Substitutions in a minibinder against a Cellulomonas HEAT repeat protein

This site posed a problem of mixed chemistry. Its helices, strands and loops set hydrophobic side chains among acidic and basic ones, so a binder had to cover the former while accommodating the charges. The target was a HEAT repeat domain-containing protein from Cellulomonas, possibly a single domain of it, and the binder was a 63-residue miniprotein with two helices and a leading loop. No binding measurements entered this work; every structure and outcome was computed.

Target sequence: MTDERFLTPRWDVSWDDIDEAVEGLGGVRAAAPDDDGDDDDERVEWRLDGAEVRLFVDSALHVDQIGVTGERRDEVAGVLEQVVPVHRADEVPGMFDEAEGVGDLTRALGVLAALAPADPDPALVEVLRRGLQHDDPDVRHAALVAASVPAWSVLRPDIERLTQDEDADVRTMAPLVLRSLERS

Starting binder sequence: RRRYDAYSRAYWYVRSLEQLMRRRVQLAGRPPTPEDRATLEEIAALVRPAEARAEREEAERRR

Folding the sequences together gives this model.
């Protein structure tokens, strides 16, 4: 079993609470390897019989993620999903609507990306379009990063517009995201 | 829990470029095409000056 299954804990769930949940399943913290590469992401790993669990920050999406692998992946992830508060994709439009500032908007977009289904969901497409058209270039940047994950081709016109964006980082990133759509 | 609040715009841009690079490798699942290699080289060429920018901005913000 090489495929990893992800869960996205709610923003207010502490890593201590996650540790307690994984240890309650018999997980033993693995010794943290020395991080001698370019990876700046904070992470914790546990070993279970037949599974491994890791918890890390996805710094590009600004979300925490729990990754589960191994022969018992689905069993372990299913139990964790019952005891760790996780985000669900249907919450995203509300999170975006209720956001108070760039940070909250960025979080909603990151959660969207983490949970996006393979096929376009109209409500999530609309959230991404609002982000891609947002007045704040930081939000447009976050929306580009989020859009690159599901790579839904319906977003192509919105992303093409950003190739002419006034913000240099948005303008530079938009063509790279468009190429992601060509490969999906 | 404020790990997200510390990101400068330039630092965030660097992390985003690196994520696009990792995703391109993952999506390739098959041998990379010349187009894939050109895209990865383009992203890599953007990362180094963006890292330099982020380091300068972070040093200035600490003052």
């Amino acid at each position: 079993m090489t495929d990893e299954r992800f869960l996205t804990p709610r923003w207010d769930v502490s890593w201590d609470d996650i540790d307690e949940a994984v240890e309650g399943l018999g997980g033993v913290r693995a010794a943290a390897p020395d991080d001698d590469g370019d990876d700046d992401d904070e992470r914790v790993e546990w070993r279970l019989d037949g599974a491994e669990v890791r918890l890390f920050v996805d710094s590009a999406l600004h979300v925490d993620q729990i990754g589960v692998t191994g022969e018992r992946r689905d069993e372990v992830a299913g139990v964790l999903e019952q005891v760790v508060p996780v985000h669900r994709a249907d919450e995203v439009p509300g999170m975006f609507d209720e956001a108070e500032g760039v940070g909250d908007l960025t979080r909603a977009l990151g959660v969207l990306a983490a949970l996006a289904p393979a096929d376009p969901d109209p409500a999530l497409v609309e959230v991404l379009r609002r982000g891609l058209q947002h007045d704040d270039p930081d939000v447009r940047h976050a929306a580009l990063v989020a859009a690159s994950v599901p790579a839904w081709s319906v977003l192509r016109p919105d992303i093409e517009r950003l190739t002419q964006d006034e913000d240099a980082d948005v303008r530079t990133m938009a063509p790279l995201v468009l190429r992601s759509l060509e490969r999906s | 829990r404020r790990r997200y609040d510390a990101y400068s715009r330039a630092y965030w841009y660097v992390r985003s470029l690196e994520q696009l690079m990792r995703r391109r490798v993952q999506l390739a699942g098959r041998p990379p095409t010349p187009e894939d290699r050109a895209t990865l080289e383009e992203i890599a060429a953007l990362v180094r000056p963006a890292e330099a920018r982020a380091e300068r901005e972070e040093a200035e913000r600490r003052r």

The first variant, Y4A, shortened a binder loop residue that lay against the target's Val57, His62 and Val63 and hydrogen-bonded to Asp64. With this substitution, the binder was predicted to bind far worse than the starting design. No reliable bound arrangement emerged, probably because a methyl group could not cover the strand surface that the ring had.

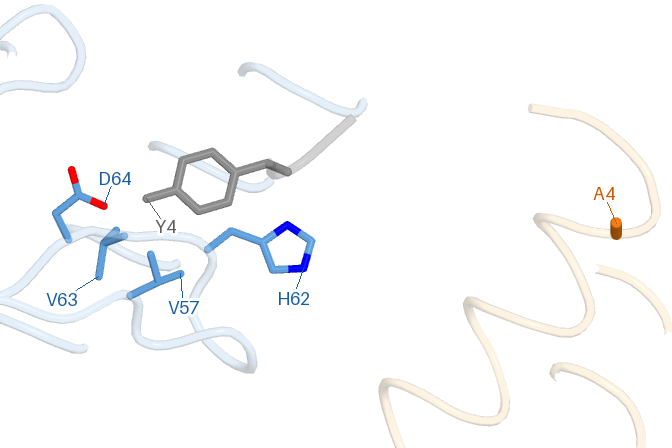
Y4A on the earlier pose with target Val57, His62, Val63 and Asp64 (old side chain gray, new orange, target blue). These views use one predicted model apiece and draw its polar contacts as dashes; the description keeps to bonds found in a majority of the models.

E35F replaced a glutamate in the binder's second helix that had no consistent target contact. For predicted binding, it was highly detrimental. The complex could not be modelled with confidence, and the contacts did not explain why.

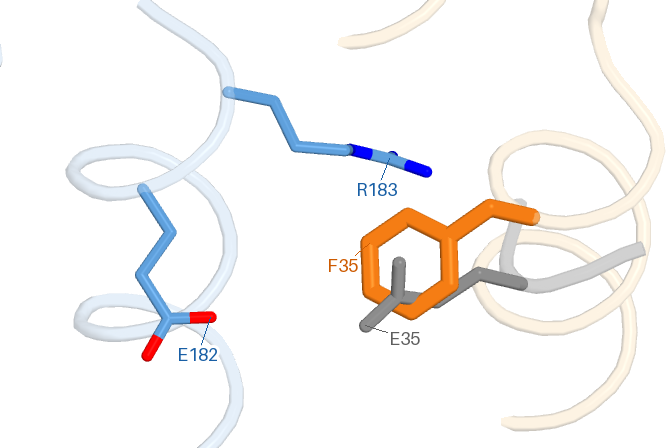
E35F with target Glu182 and Arg183.

D36N/E42L removed two acids from the same helix. Asp36 had paired with the target's Arg183, while Glu42 had paired with Arg179 and rested on Leu176. I rated the pair a heavy loser for predicted binding, and its placement was uncertain. Losing two salt bridges was a plausible cause, though neither substitution was tested alone.

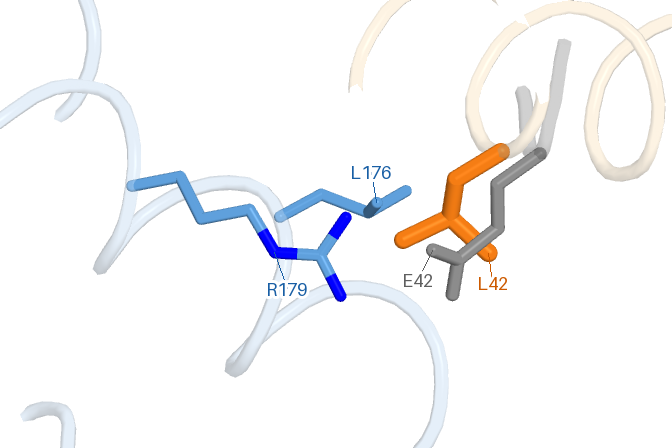
E42L on the earlier pose with target Leu176 and Arg179.

S16Y enlarged a serine in the binder's first helix that touched the target's Met173. It was expected to weaken the complex greatly. No dependable pose was found, perhaps because a phenol ring needed more room than this position offered.

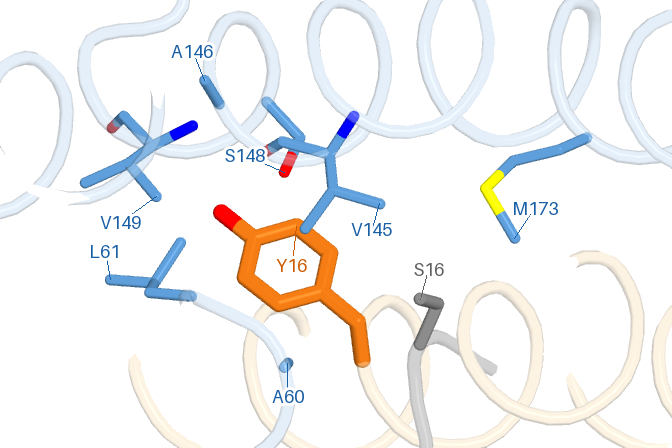
S16Y on the earlier pose with nearby target residues, including Leu61, Val145 and Met173.

L20V/E42D shortened two binder side chains. Leu20 had nestled against the target's Leu176 and Val177, and Glu42 had reached Leu176 and Arg179. Judged against the starting design, still the best so far, the pair conferred much poorer predicted binding, with no convincing pose. Hydrophobicity and charge were preserved, so lost reach may have mattered, at either position or both.

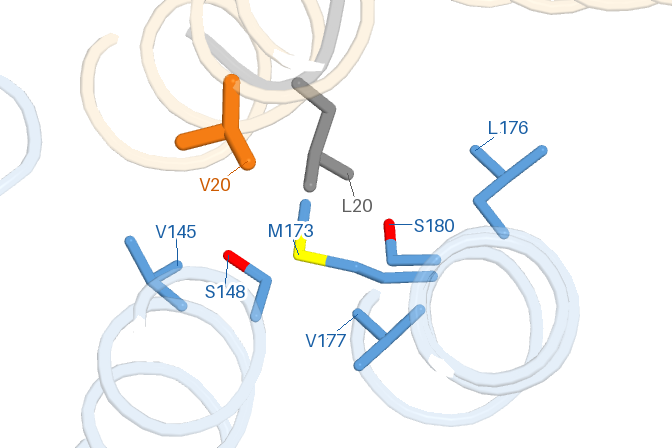
L20V on the earlier pose with target residues including Met173, Leu176 and Val177.

R15Y replaced a first-helix arginine that formed salt bridges with the target's Asp40 and Asp41 and a hydrogen bond with Ser59. With this change, the binder was predicted to bind far better, and the variant became the best design so far. Tyr15 lay against the target's Ser59 and Ala60, and the binder's Arg23 gained a hydrogen bond to the backbone of Ser148. A ring covering these small residues was apparently worth more than ion pairs with an acidic loop, where water would compete for the charges.

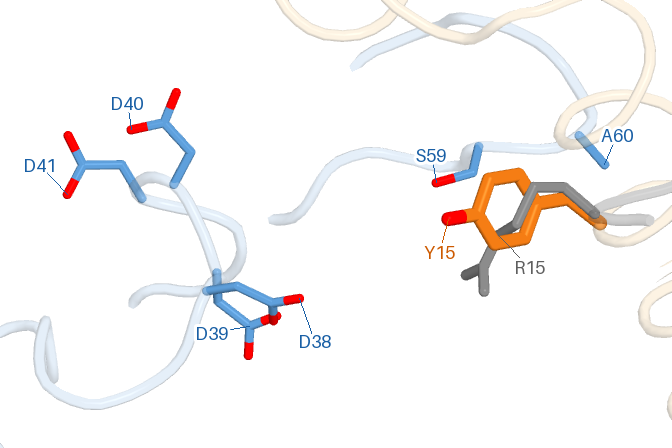
R15Y with target Asp40, Asp41, Ser59 and Ala60.

E18R/R23K was made on that design. The binder's Glu18 had no regular target contact, whereas Arg23 touched the target's Val149 and hydrogen-bonded to the backbones of Ser148 and Val149. For predicted binding, the pair was beneficial, and both substitutions were carried forward. Arg18 formed a salt bridge with Asp40, Lys23 kept the contacts with Val149, and the binder's Arg9 gained a hydrogen bond to the backbone of Pro137. Reversing a charge beside the acidic loop made chemical sense, but its contribution was not isolated.

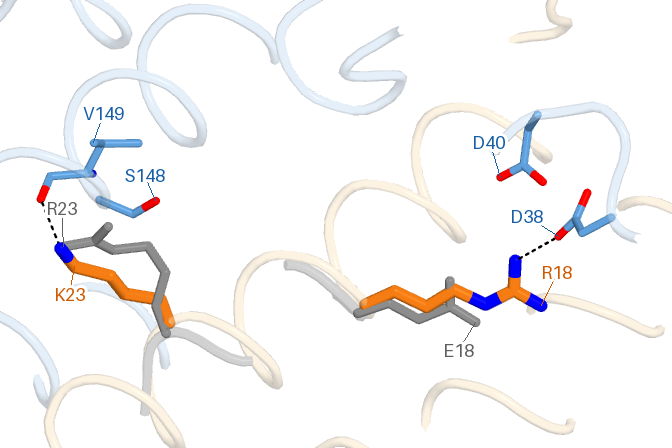
E18R/R23K with target Asp38, Asp40, Ser148 and Val149.

R2L changed a binder loop arginine that was then paired with the target's Asp64. I called it a major loser for predicted binding. The variant had no trustworthy pose, suggesting that the salt bridge, which leucine could not make, helped hold the loop against the target's strand.

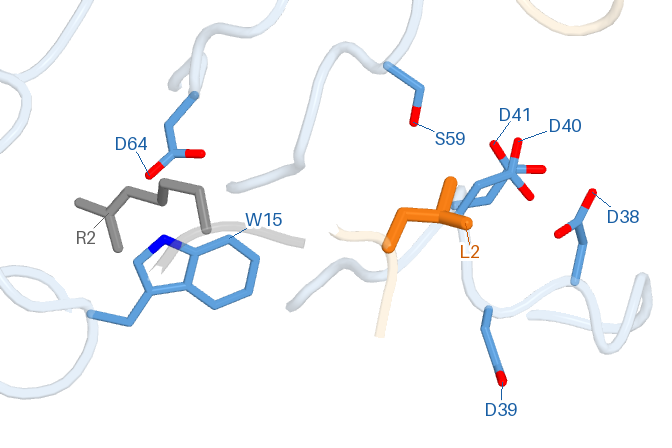
R2L on the earlier pose with target residues including Trp15, Asp40 and Asp64.

R53S replaced a second-helix arginine that formed a salt bridge with the target's Asp169. It was expected to weaken the complex severely, and the binder could no longer be placed reliably. Serine had neither the length nor the charge to pair with that aspartate, which likely accounted for the loss.

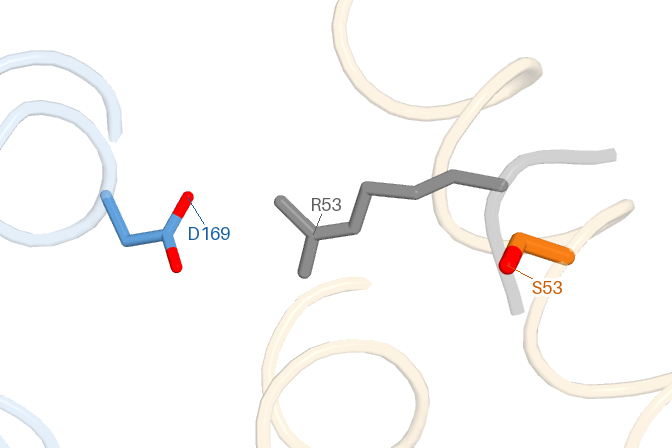
R53S with target Asp169.

R18D/L27K altered two first-helix residues: Arg18, the partner of the target's Asp40, and Leu27, which only grazed Ser180 and Arg183. Against the best design so far, it conferred greatly diminished predicted binding and left the pose unresolved. Each substitution could have brought like charges together, Asp18 near Asp40 and Lys27 near Arg183, so neither could be singled out.

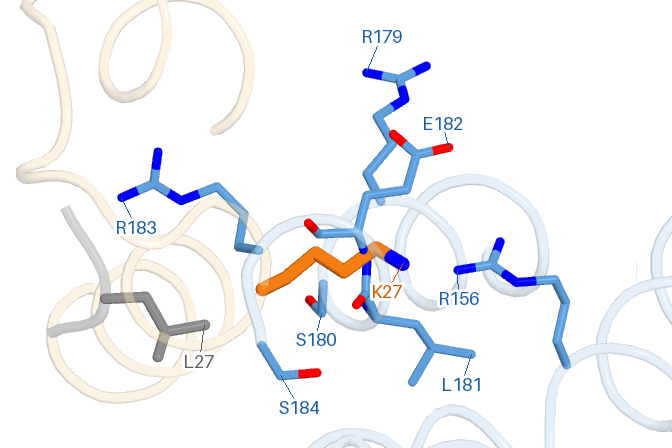
L27K on the earlier pose with target residues including Arg179, Ser180 and Arg183.

Y13N exchanged a first-helix ring that rested on the target's His141, Asp169 and Met173 for a small amide. With it, the binder was predicted to bind far worse. No credible complex resulted, presumably because asparagine was too short and polar to cover that patch.

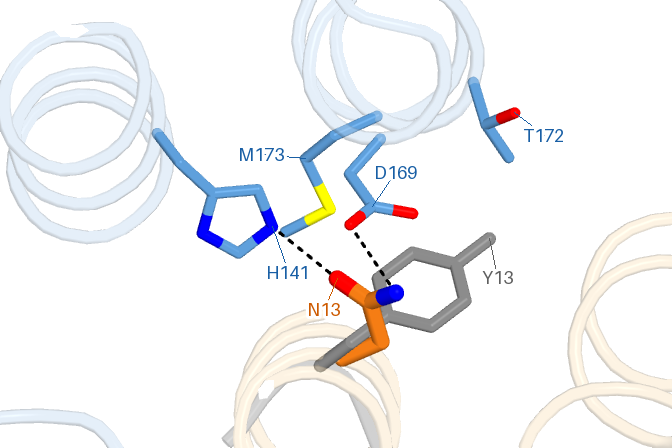
Y13N with target His141, Asp169, Thr172 and Met173.

R3D reversed the charge of a binder loop residue with no lasting target contact. For predicted binding, it was detrimental. Asp3 found no partner either. The binder's Tyr4 lost Val57 and its Arg9 lost Pro137 and His141, although Arg24 and Leu27 gained packing on Arg179 and Arg183, respectively. An added negative charge may have suited the target's acidic loop poorly and shifted the binder.

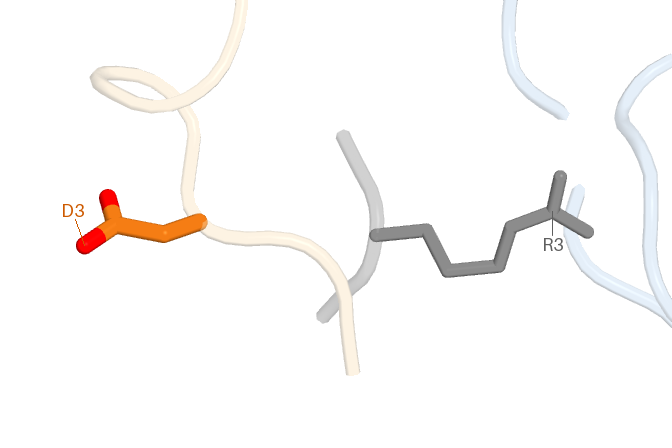
R3D, with the old binder laid onto the new pose and no target residue close enough to draw.

V47I added one carbon to a second-helix residue that made no regular contact with the target. I rated it a winner for predicted binding, and it joined the best design so far. Ile47 also stayed clear of the target, but the binder's Leu27 settled against Ser180 and Arg183, while Lys23 lost its packing on Val149. The effect seemed indirect, possibly through altered packing between the binder's helices.

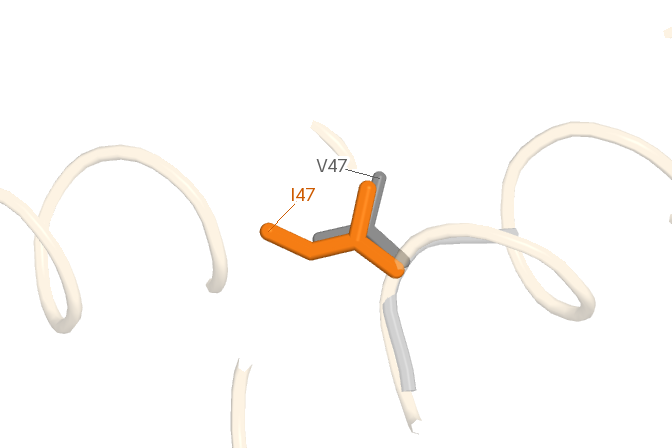
V47I, with no target residue close enough to draw.

Y4F/Y13L changed two binder tyrosines. Tyr4 lay on the target's Val57, His62 and Val63, by then hydrogen-bonding to the His62 backbone, and Tyr13 covered His141, Asp169 and Met173. The pair was expected to weaken the complex. Phe4 retained only His62, and Leu13 kept Asp169 and Met173 but not His141. The binder's Arg2 also lost its salt bridge, and Arg9 its hydrogen bonds to Pro137 and His141. Both replacements seemed to fit less fully, but this variant could not separate their effects.

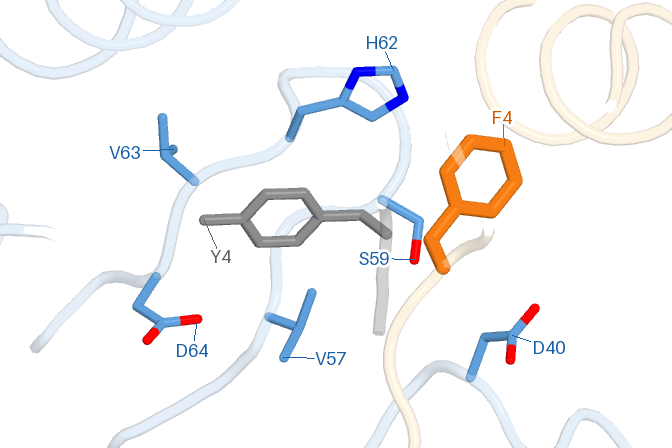
Y4F in the double variant, with target residues including Val57, His62, Val63 and Asp64.

Y4F alone removed just the hydroxyl from the binder's Tyr4, which had the same contacts with Val57, His62 and Val63. Judged against the best design so far, it conferred diminished predicted binding. Phe4 merely brushed the target's Trp11 and His62. The binder's Arg9, Tyr13 and Ser16 each lost a contact with His141, though Arg24 gained a hydrogen bond to the Arg179 backbone. The hydroxyl probably helped seat the ring, and with it the rest of the binder.

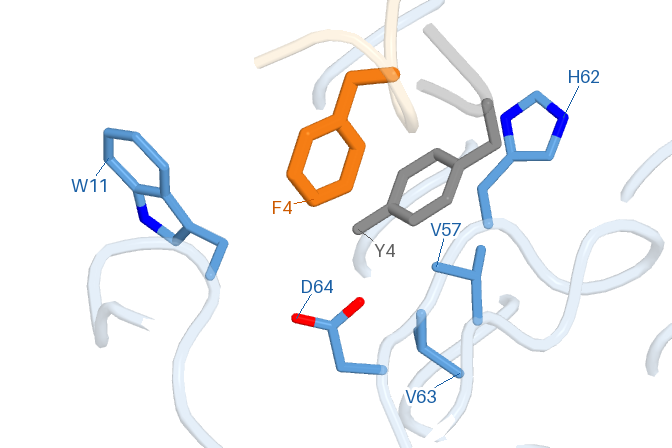
Y4F alone with target Trp11, Val57, His62, Val63 and Asp64.

The best design overall carried R15Y/E18R/R23K/V47I. It had a confidently modelled interface and was predicted to bind far better than the start.

Final binder sequence: RRRYDAYSRAYWYVYSLRQLMRKRVQLAGRPPTPEDRATLEEIAALIRPAEARAEREEAERRR

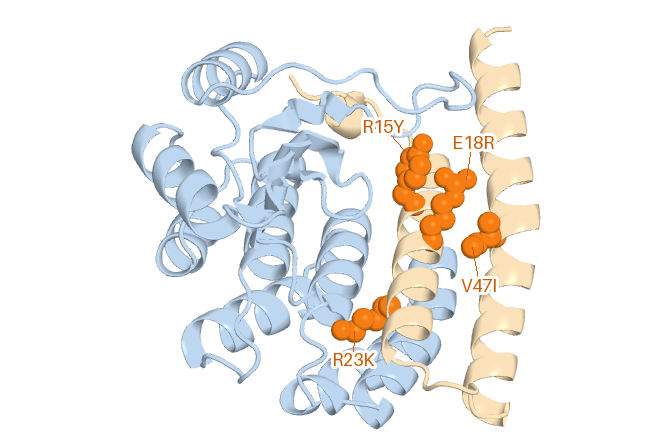
The final complex, with the target pale blue, the binder pale orange and the side chains that differ from the start as orange spheres.

The predictions favored tyrosine at three binder positions: 4 on the target's Val57, His62 and Val63, 13 on His141 and Met173, and 15 on Ser59 and Ala60. They also favored a small residue at 16 and, away from the interface, isoleucine over valine at 47. Trp12, against the target's His62, Thr106, His141 and Ala142, made extensive contacts but was never varied.

Around this packing, the models favored matched charges, with binder Arg2 at the target's Asp64 and Arg53 at Asp169. Arg9 met Asp138, Asp167 and Asp169, though it too went untested. Evidence from paired substitutions only supported Arg18 near the acidic loop, Asp36 and Glu42 opposite Arg183 and Arg179, and full-length Leu20 on Leu176 and Val177. The predictions argued against trimming the tyrosines, even by the hydroxyl at 4, and against tyrosine at 16, phenylalanine at 35 or aspartate at 3.